# Minibinder design against a Eubacteriales HTH cro/C1-type domain-containing protein

An isoleucine projects from a helix near the N-terminus of the target, an HTH cro/C1-type domain-containing protein from Eubacteriales. With a neighboring valine and leucine, it forms a hydrophobic patch edged by lysines. All structures and binding effects described here come from computation rather than measurement.

Target sequence: MGVSNKIKVLLILHNKKTADLAPCLDISVQGVRNKFTRNSFSADDLIKIADFLDCELAFILSDTQRISLALSDLRQDAKKSTDEKE

Starting 94-residue minibinder: SKEAAEKFLEKFKKVADEIKKGKLSSAKLAYKNENGKIEFSVTIKKAKNKKIAKRRLQAAGAGFLKTIIKENGKDVEFLEEIMEKVVEILDDLD

Computed backbone of the complex, before any changes:
Amino acid sequence: MGVSNKIKVLLILHNKKTADLAPCLDISVQGVRNKFTRNSFSADDLIKIADFLDCELAFILSDTQRISLALSDLRQDAKKSTDEKE
Amino acid sequence: SKEAAEKFLEKFKKVADEIKKGKLSSAKLAYKNENGKIEFSVTIKKAKNKKIAKRRLQAAGAGFLKTIIKENGKDVEFLEEIMEKVVEILDDLD
């Protein structure tokens, strides 16, 4: 079962439509459809979707340890402190 | 159980196929555990059009999935198999 189908399951469970991801991802409805067709959801997309659906996105290391991904981890926050192109 | 979930999915698919053909009659769906106890039940009311019928079937699918997850939360392979079948059936409508 792929990432796109897991997103569809989450939408079903939360009584949402695929079009509802458009404002969540700040793209057009056709842009959302393209992501489903191409299986091209990014890590940032998954973080935004998890926040939209009030779900936790995390790596589970053990019963007592996890590393969560949240809106604060979106690419822009991480890159501003390391101006490496200069 | 797998057998009980497959029985629900057979009826779920039959209702989806009827909606695809334009037969928008009411339907009853039930998920019974191994002891015959009903763990989830829904009556899908007759819809005016395919969009409404699909929405009602999707809501029934959501209720079923919530029940399955609650009962079988640690059986990842079983859950993903059932989830995939629900997605396939609903996608085939549109």

Binder helix 2 meets target Ile12, Leu13 and Lys16, while helix 3 runs from target Met1 to Ile12. Each trial mutates the baseline, meaning the best design so far.

Trial 1. E88N replaces binder Glu88, a helix 3 residue with no lasting target contact. In our computational screen, it is predicted to leave binding about unchanged. Asn88 also stays clear of the target, although binder Val87 picks up target Val9. The baseline stays.

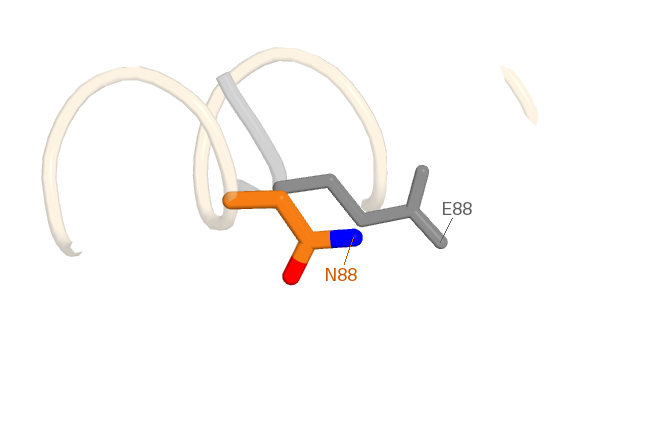
E88N, with no target residue near enough to draw; close-ups show old side chains in gray, new ones in orange and target residues in blue. The close-ups each come from a single predicted structure, whose polar contacts are dashed; the text goes by what most predictions agree on, which may be fewer bonds.

Trial 2. A62W and V87R replace binder Ala62 (helix 2), which rests on target Ile12, and Val87 (helix 3), which rests on target Lys8. It seems from the modelling that this variant binds far less strongly than the baseline. It cannot be placed reliably and is dropped. Tryptophan may crowd Ile12, or arginine may repel Lys8.

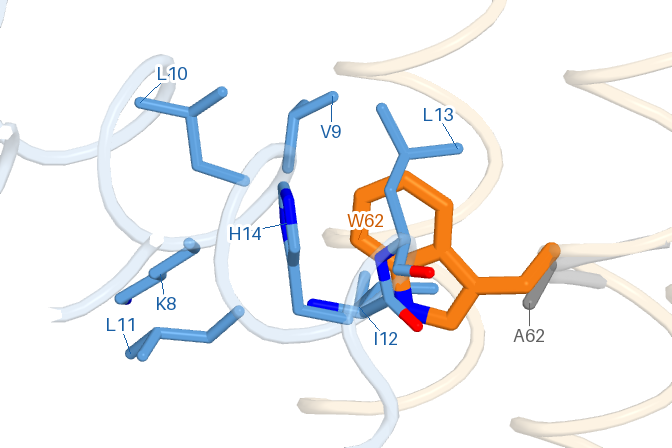
A62W, overlaid on the earlier design's pose, beside target Lys8 through His14.

Trial 3. Q58T, A62V and E80V alter both binder helices. Gln58 and Ala62 touch target Ile12, Gln58 hydrogen-bonds to the target Lys16 backbone, and Glu80 touches target Met1 and forms a salt bridge with Lys6. For this binder, predicted association is strongly disfavored relative to the baseline, which stays. No dependable pose emerges. Threonine may be too short for the hydrogen bond and valine cannot form the salt bridge, but the effects are inseparable.

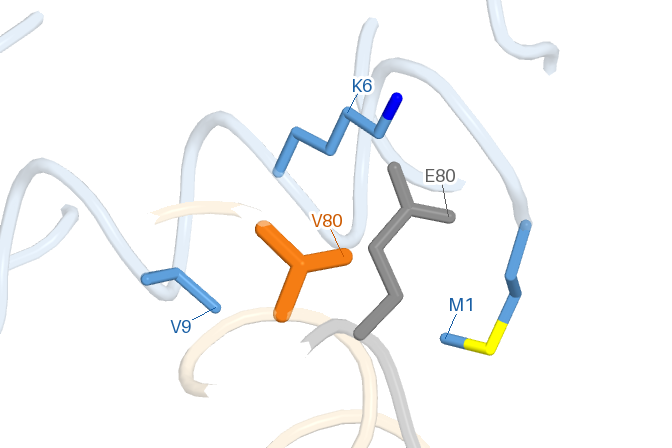
E80V beside target Met1, Lys6 and Val9.

Trial 4. R55Q, A62P and E80K change binder Arg55 (helix 2, no stable contact), Ala62 (on target Ile12) and Glu80 (on target Met1 and Lys6). The mutant's predicted classification is strongly affinity-reducing, and it is discarded. Its placement is uncertain, but proline could distort helix 2 and lysine could repel Lys6.

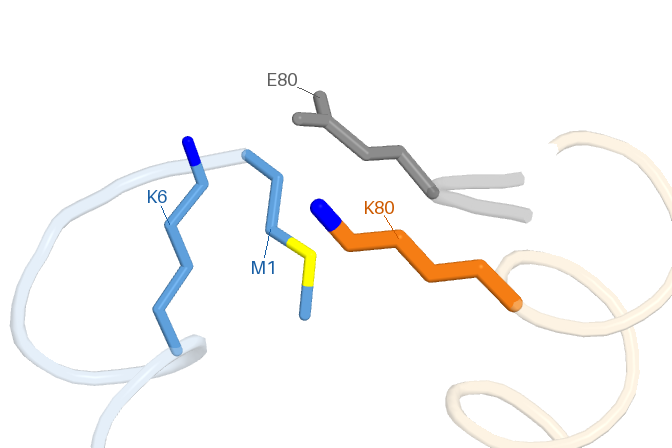
E80K, overlaid on the earlier design's pose, beside target Met1 and Lys6.

Trial 5. Q58A, V87L and L90E replace binder Gln58 (on target Ile12 and Lys16), Val87 (on target Lys8) and Leu90 (helix 3, on target Ile12). By prediction, the mutant should bind far less avidly than the baseline. It has no trustworthy pose and is set aside. Losing the backbone hydrogen bond or putting a charge against Ile12 could be responsible.

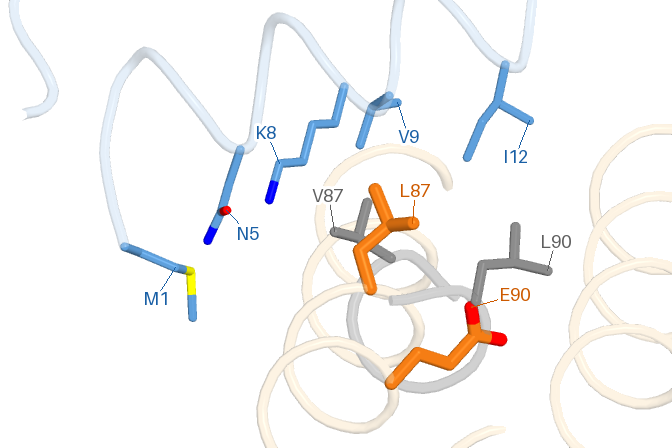
V87L and L90E beside target Met1, Asn5, Lys8, Val9 and Ile12.

Trial 6. L65F enlarges binder Leu65 (helix 2), which touches target Leu13, and D91E lengthens Asp91 (helix 3), the salt-bridge partner of target Lys8. In our screen, the pair is predicted to leave binding about unchanged, and neither is kept. Phe65 spans target Val9, Ile12 and Leu13, while Glu91 lies along Lys8 and retains the bridge. Target Met1 trades binder Met83 for Glu84, and binder Arg55 nears target Lys17, where repulsion may offset the added packing.

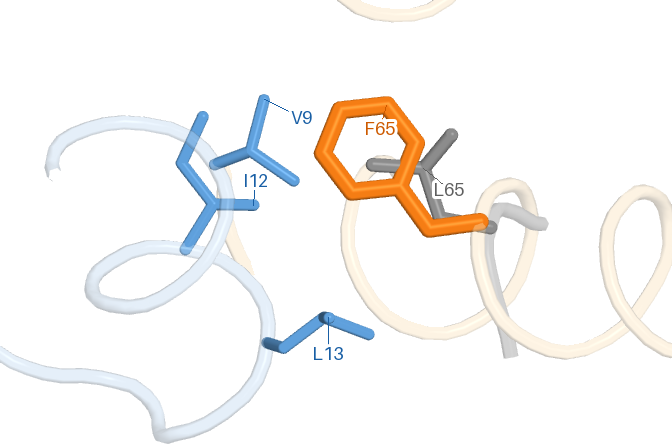
L65F beside target Val9, Ile12 and Leu13.

Trial 7. L65I and E80R replace binder Leu65, on target Leu13, and Glu80, on target Met1 and Lys6. The modelled variant seems to bind far less strongly than the baseline, which stands. Its position is unresolved. Charge reversal beside Lys6 is a plausible cause, as is the poorer fit of beta-branched isoleucine in a helix.

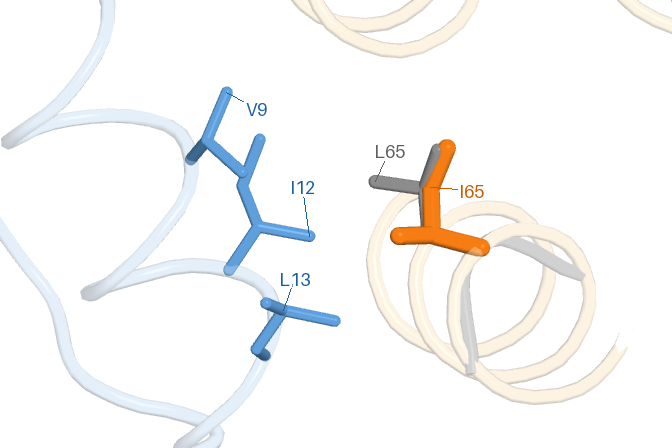
L65I, overlaid on the earlier design's pose, beside target Val9, Ile12 and Leu13.

Trial 8. E84L replaces binder Glu84 in helix 3, which grazes target Met1. For the binder carrying E84L, predicted association is favored over the baseline, and the mutation is carried forward. Leu84 only brushes target Met1 and Asn5, so contacts explain little. A nonpolar, helix-favoring residue may suit the surroundings of Met1.

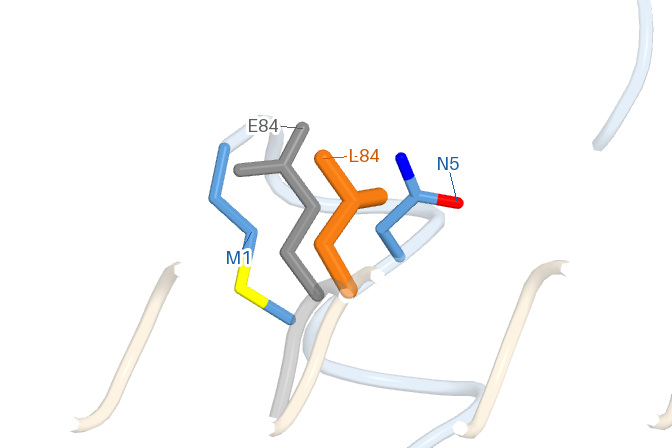
E84L beside target Met1 and Asn5.

Trial 9. E3P (helix 1) and L24Y (a loop) change binder residues with no persistent target contact, while M83Q changes a helix 3 residue lying on target Met1 and Val9. The predicted classification is affinity-enhancing, and all three join the baseline. Gln83 keeps the same partners, and Pro3 and Tyr24 gain none. The contacts do not explain the improvement or assign it to one mutation.

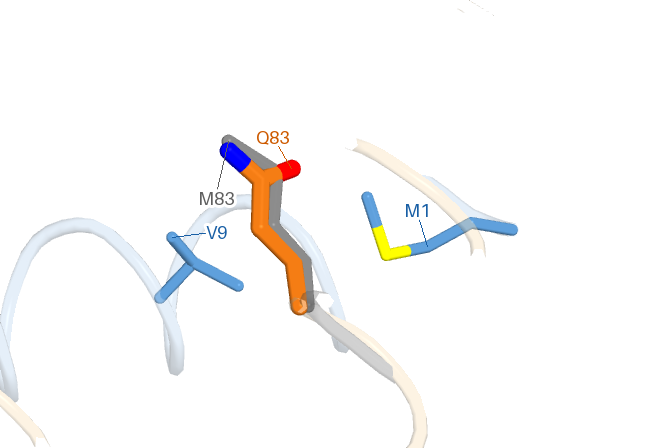
M83Q beside target Met1 and Val9.

Trial 10. E80D shortens binder Glu80, which touches target Met1 and pairs with Lys6. The mutant is expected to bind much as the baseline does, so Glu80 stays. Aspartate preserves both interactions, suggesting that either length of acid serves here.

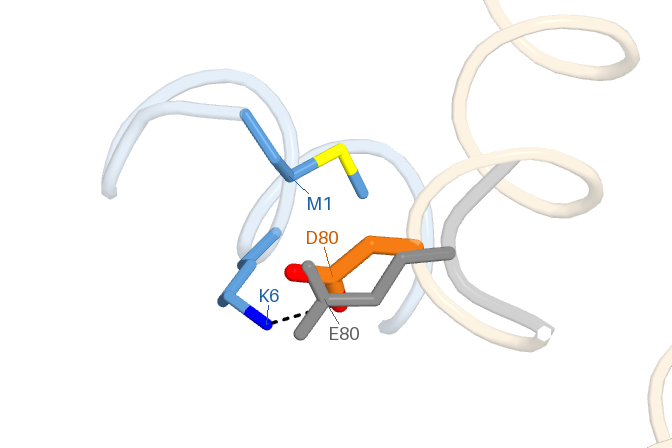
E80D beside target Met1 and Lys6.

Trial 11. Q58E and L65I replace binder Gln58, on target Ile12 and the Lys16 backbone, and Leu65, on target Leu13. In our screen, the pair is predicted to weaken binding greatly and is dropped. Glu58 gives up both contacts for a salt bridge with target Lys17. Ile65 still touches Leu13, but binder Ile69 loses it and Leu84 leaves target Asn5. Glutamate's lack of a side-chain hydrogen-bond donor may matter, though L65I also features in trial 7.

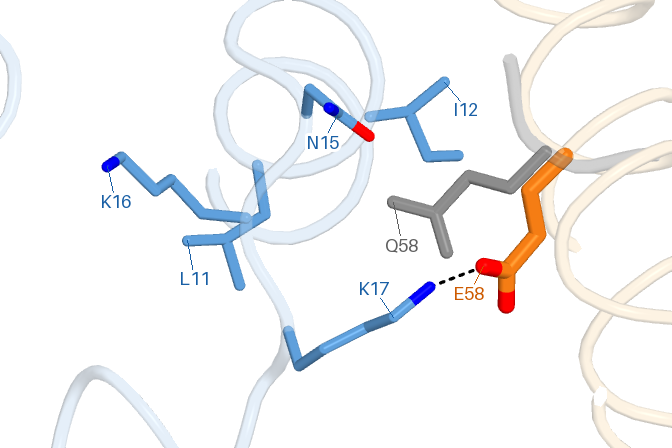
Q58E beside target Leu11, Ile12, Asn15, Lys16 and Lys17.

Trial 12. V76K puts a charge at binder Val76, a helix 3 position with no regular target partner. The variant seems, in the model, to bind about as strongly as the baseline and is not kept. Lys76 finds no partner either, which probably explains the tolerance.

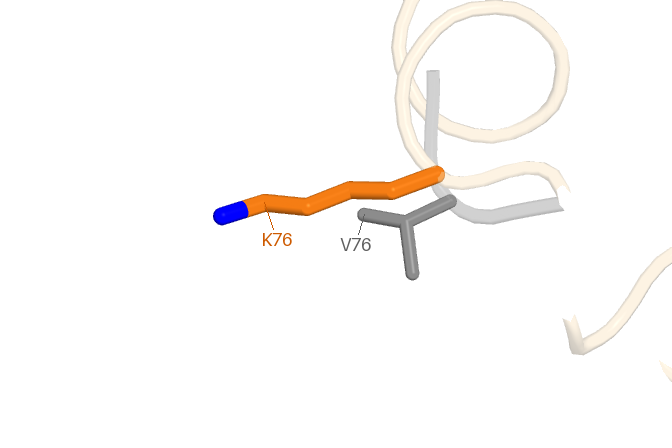
V76K, with no target residue near enough to draw.

Trial 13. Q58M, L65K and Q83R replace binder Gln58 (on target Ile12 and Lys16), Leu65 (on target Leu13) and Gln83 (on target Met1 and Val9). Computed association is strongly disfavored relative to the baseline, which stays. No reliable pose is found. Methionine cannot reproduce glutamine's hydrogen bond, and positive charges may sit poorly on a hydrophobic patch bordered by lysines.

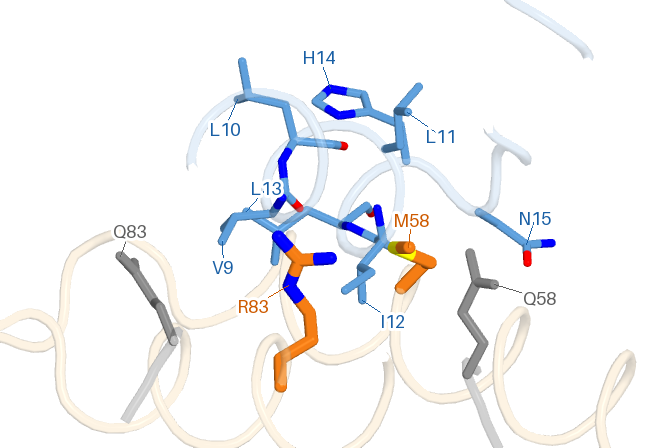
Q58M and Q83R, overlaid on the earlier design's pose, with target Val9 through Asn15.

Trial 14. Q83F introduces an aromatic ring where binder Gln83 meets target Met1 and Val9. The predicted classification is affinity-reducing, so Gln83 stays. Phe83 touches the same residues, but binder Leu84 loses target Asn5, perhaps because the rigid ring shifts helix 3.

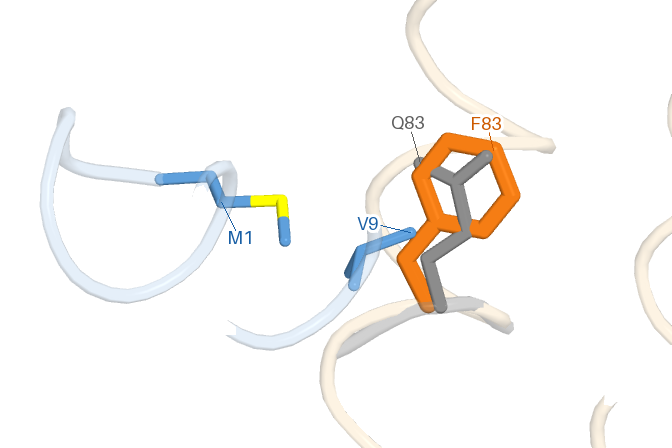
Q83F beside target Met1 and Val9.

Trial 15. V87L enlarges binder Val87, which sits against target Lys8 and Val9. By prediction, the mutant should bind less avidly than the baseline, and it is dropped. Leu87 additionally reaches target Asn5 and Ile12, but binder Leu84 loses Asn5 and Asp91 loses its packing against Lys8. The extra bulk may prop these neighbors away from the target.

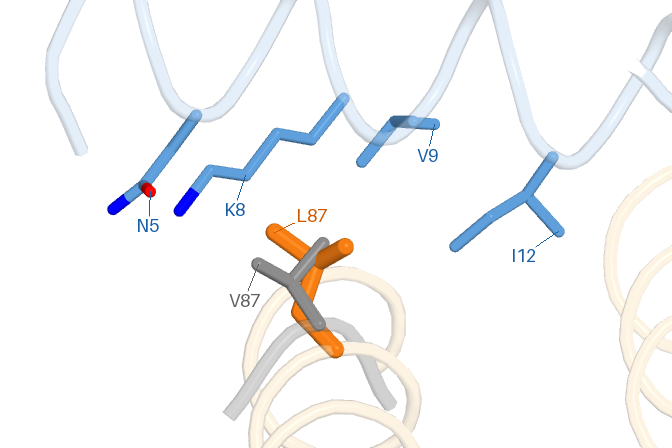
V87L beside target Asn5, Lys8, Val9 and Ile12.

Trial 16. L90Y and D91F replace binder Leu90, on target Ile12, and Asp91, which lies against target Lys8 in a salt bridge. In our screen, the pair is predicted to strengthen binding, and both are carried forward. Tyr90 retains Ile12, while Phe91 covers target Lys8, Ile12 and Thr18. Binder Gln58 adds a hydrogen bond to the target Leu11 backbone and contact with Asn15, although Ile69 leaves target Leu13. Burying more nonpolar surface, including the lysine's hydrocarbon stem, probably outweighs the lost bridge.

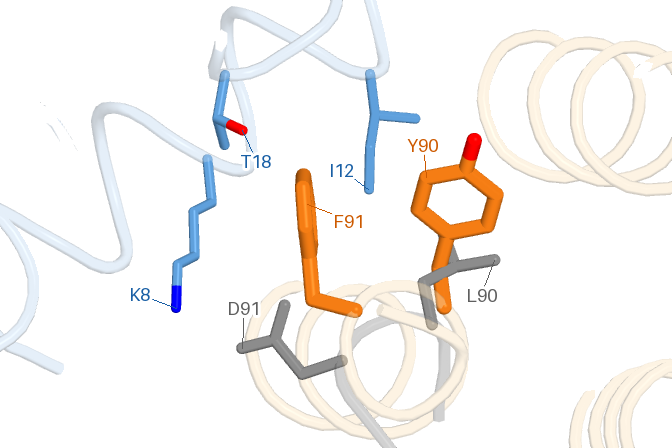
D91F and L90Y beside target Lys8, Ile12 and Thr18.

Trial 17. S25G changes a binder loop residue with no lasting target contact, and F91D removes the ring touching target Lys8, Ile12 and Thr18. The modelled variant seems to bind far less strongly than the baseline and is discarded. Asp91 restores the Lys8 salt bridge and binder Ile69 regains target Leu13. However, binder Gln58 loses target Leu11 and Ile12, and Leu84 loses target Asn5. This points toward the value of Phe91, though a more flexible loop could contribute.

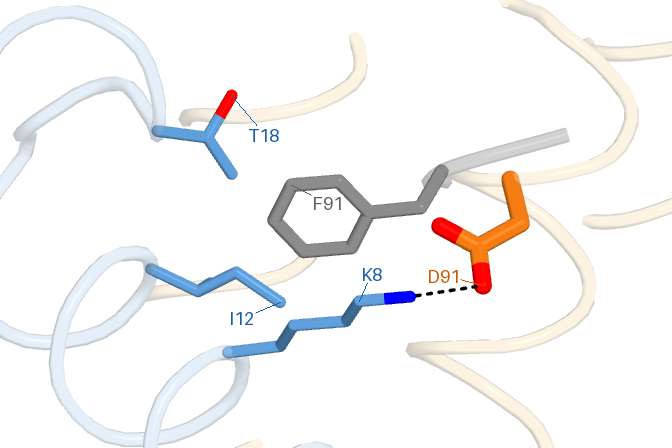
F91D beside target Lys8, Ile12 and Thr18.

The best design overall comes from trial 16 and carries E3P, L24Y, M83Q, E84L, L90Y and D91F. It is predicted to bind far better than the start, with a confidently modelled interface.

Final sequence: SKPAAEKFLEKFKKVADEIKKGKYSSAKLAYKNENGKIEFSVTIKKAKNKKIAKRRLQAAGAGFLKTIIKENGKDVEFLEEIQLKVVEIYFDLD

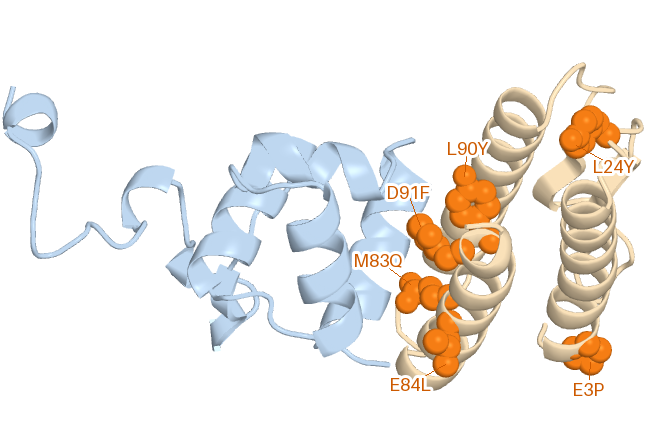
The final complex, with the target in pale blue, the binder in pale orange and side chains that differ from the start as orange spheres.

The predictions favor a binder that surrounds target Ile12 with two helices. On binder helix 2, that means Gln58 to hydrogen-bond with the target backbone, a small Ala62, and leucine or phenylalanine at 65, joining Lys66 on target Leu13. On helix 3, they favor an acid at 80 for target Lys6, flexible Gln83 and nonpolar Leu84 near target Met1, compact Val87, and the aromatic pair Tyr90 and Phe91 against Ile12.

The predictions disfavor phenylalanine at binder position 83 and leucine at 87. On the weaker evidence of combined mutations, they also disfavor replacing Gln58 or Ala62, removing the acid at 80, using isoleucine at 65, returning Phe91 to aspartate, and placing charges at 65, 83, 87 or 90, which face the target's hydrophobic patch.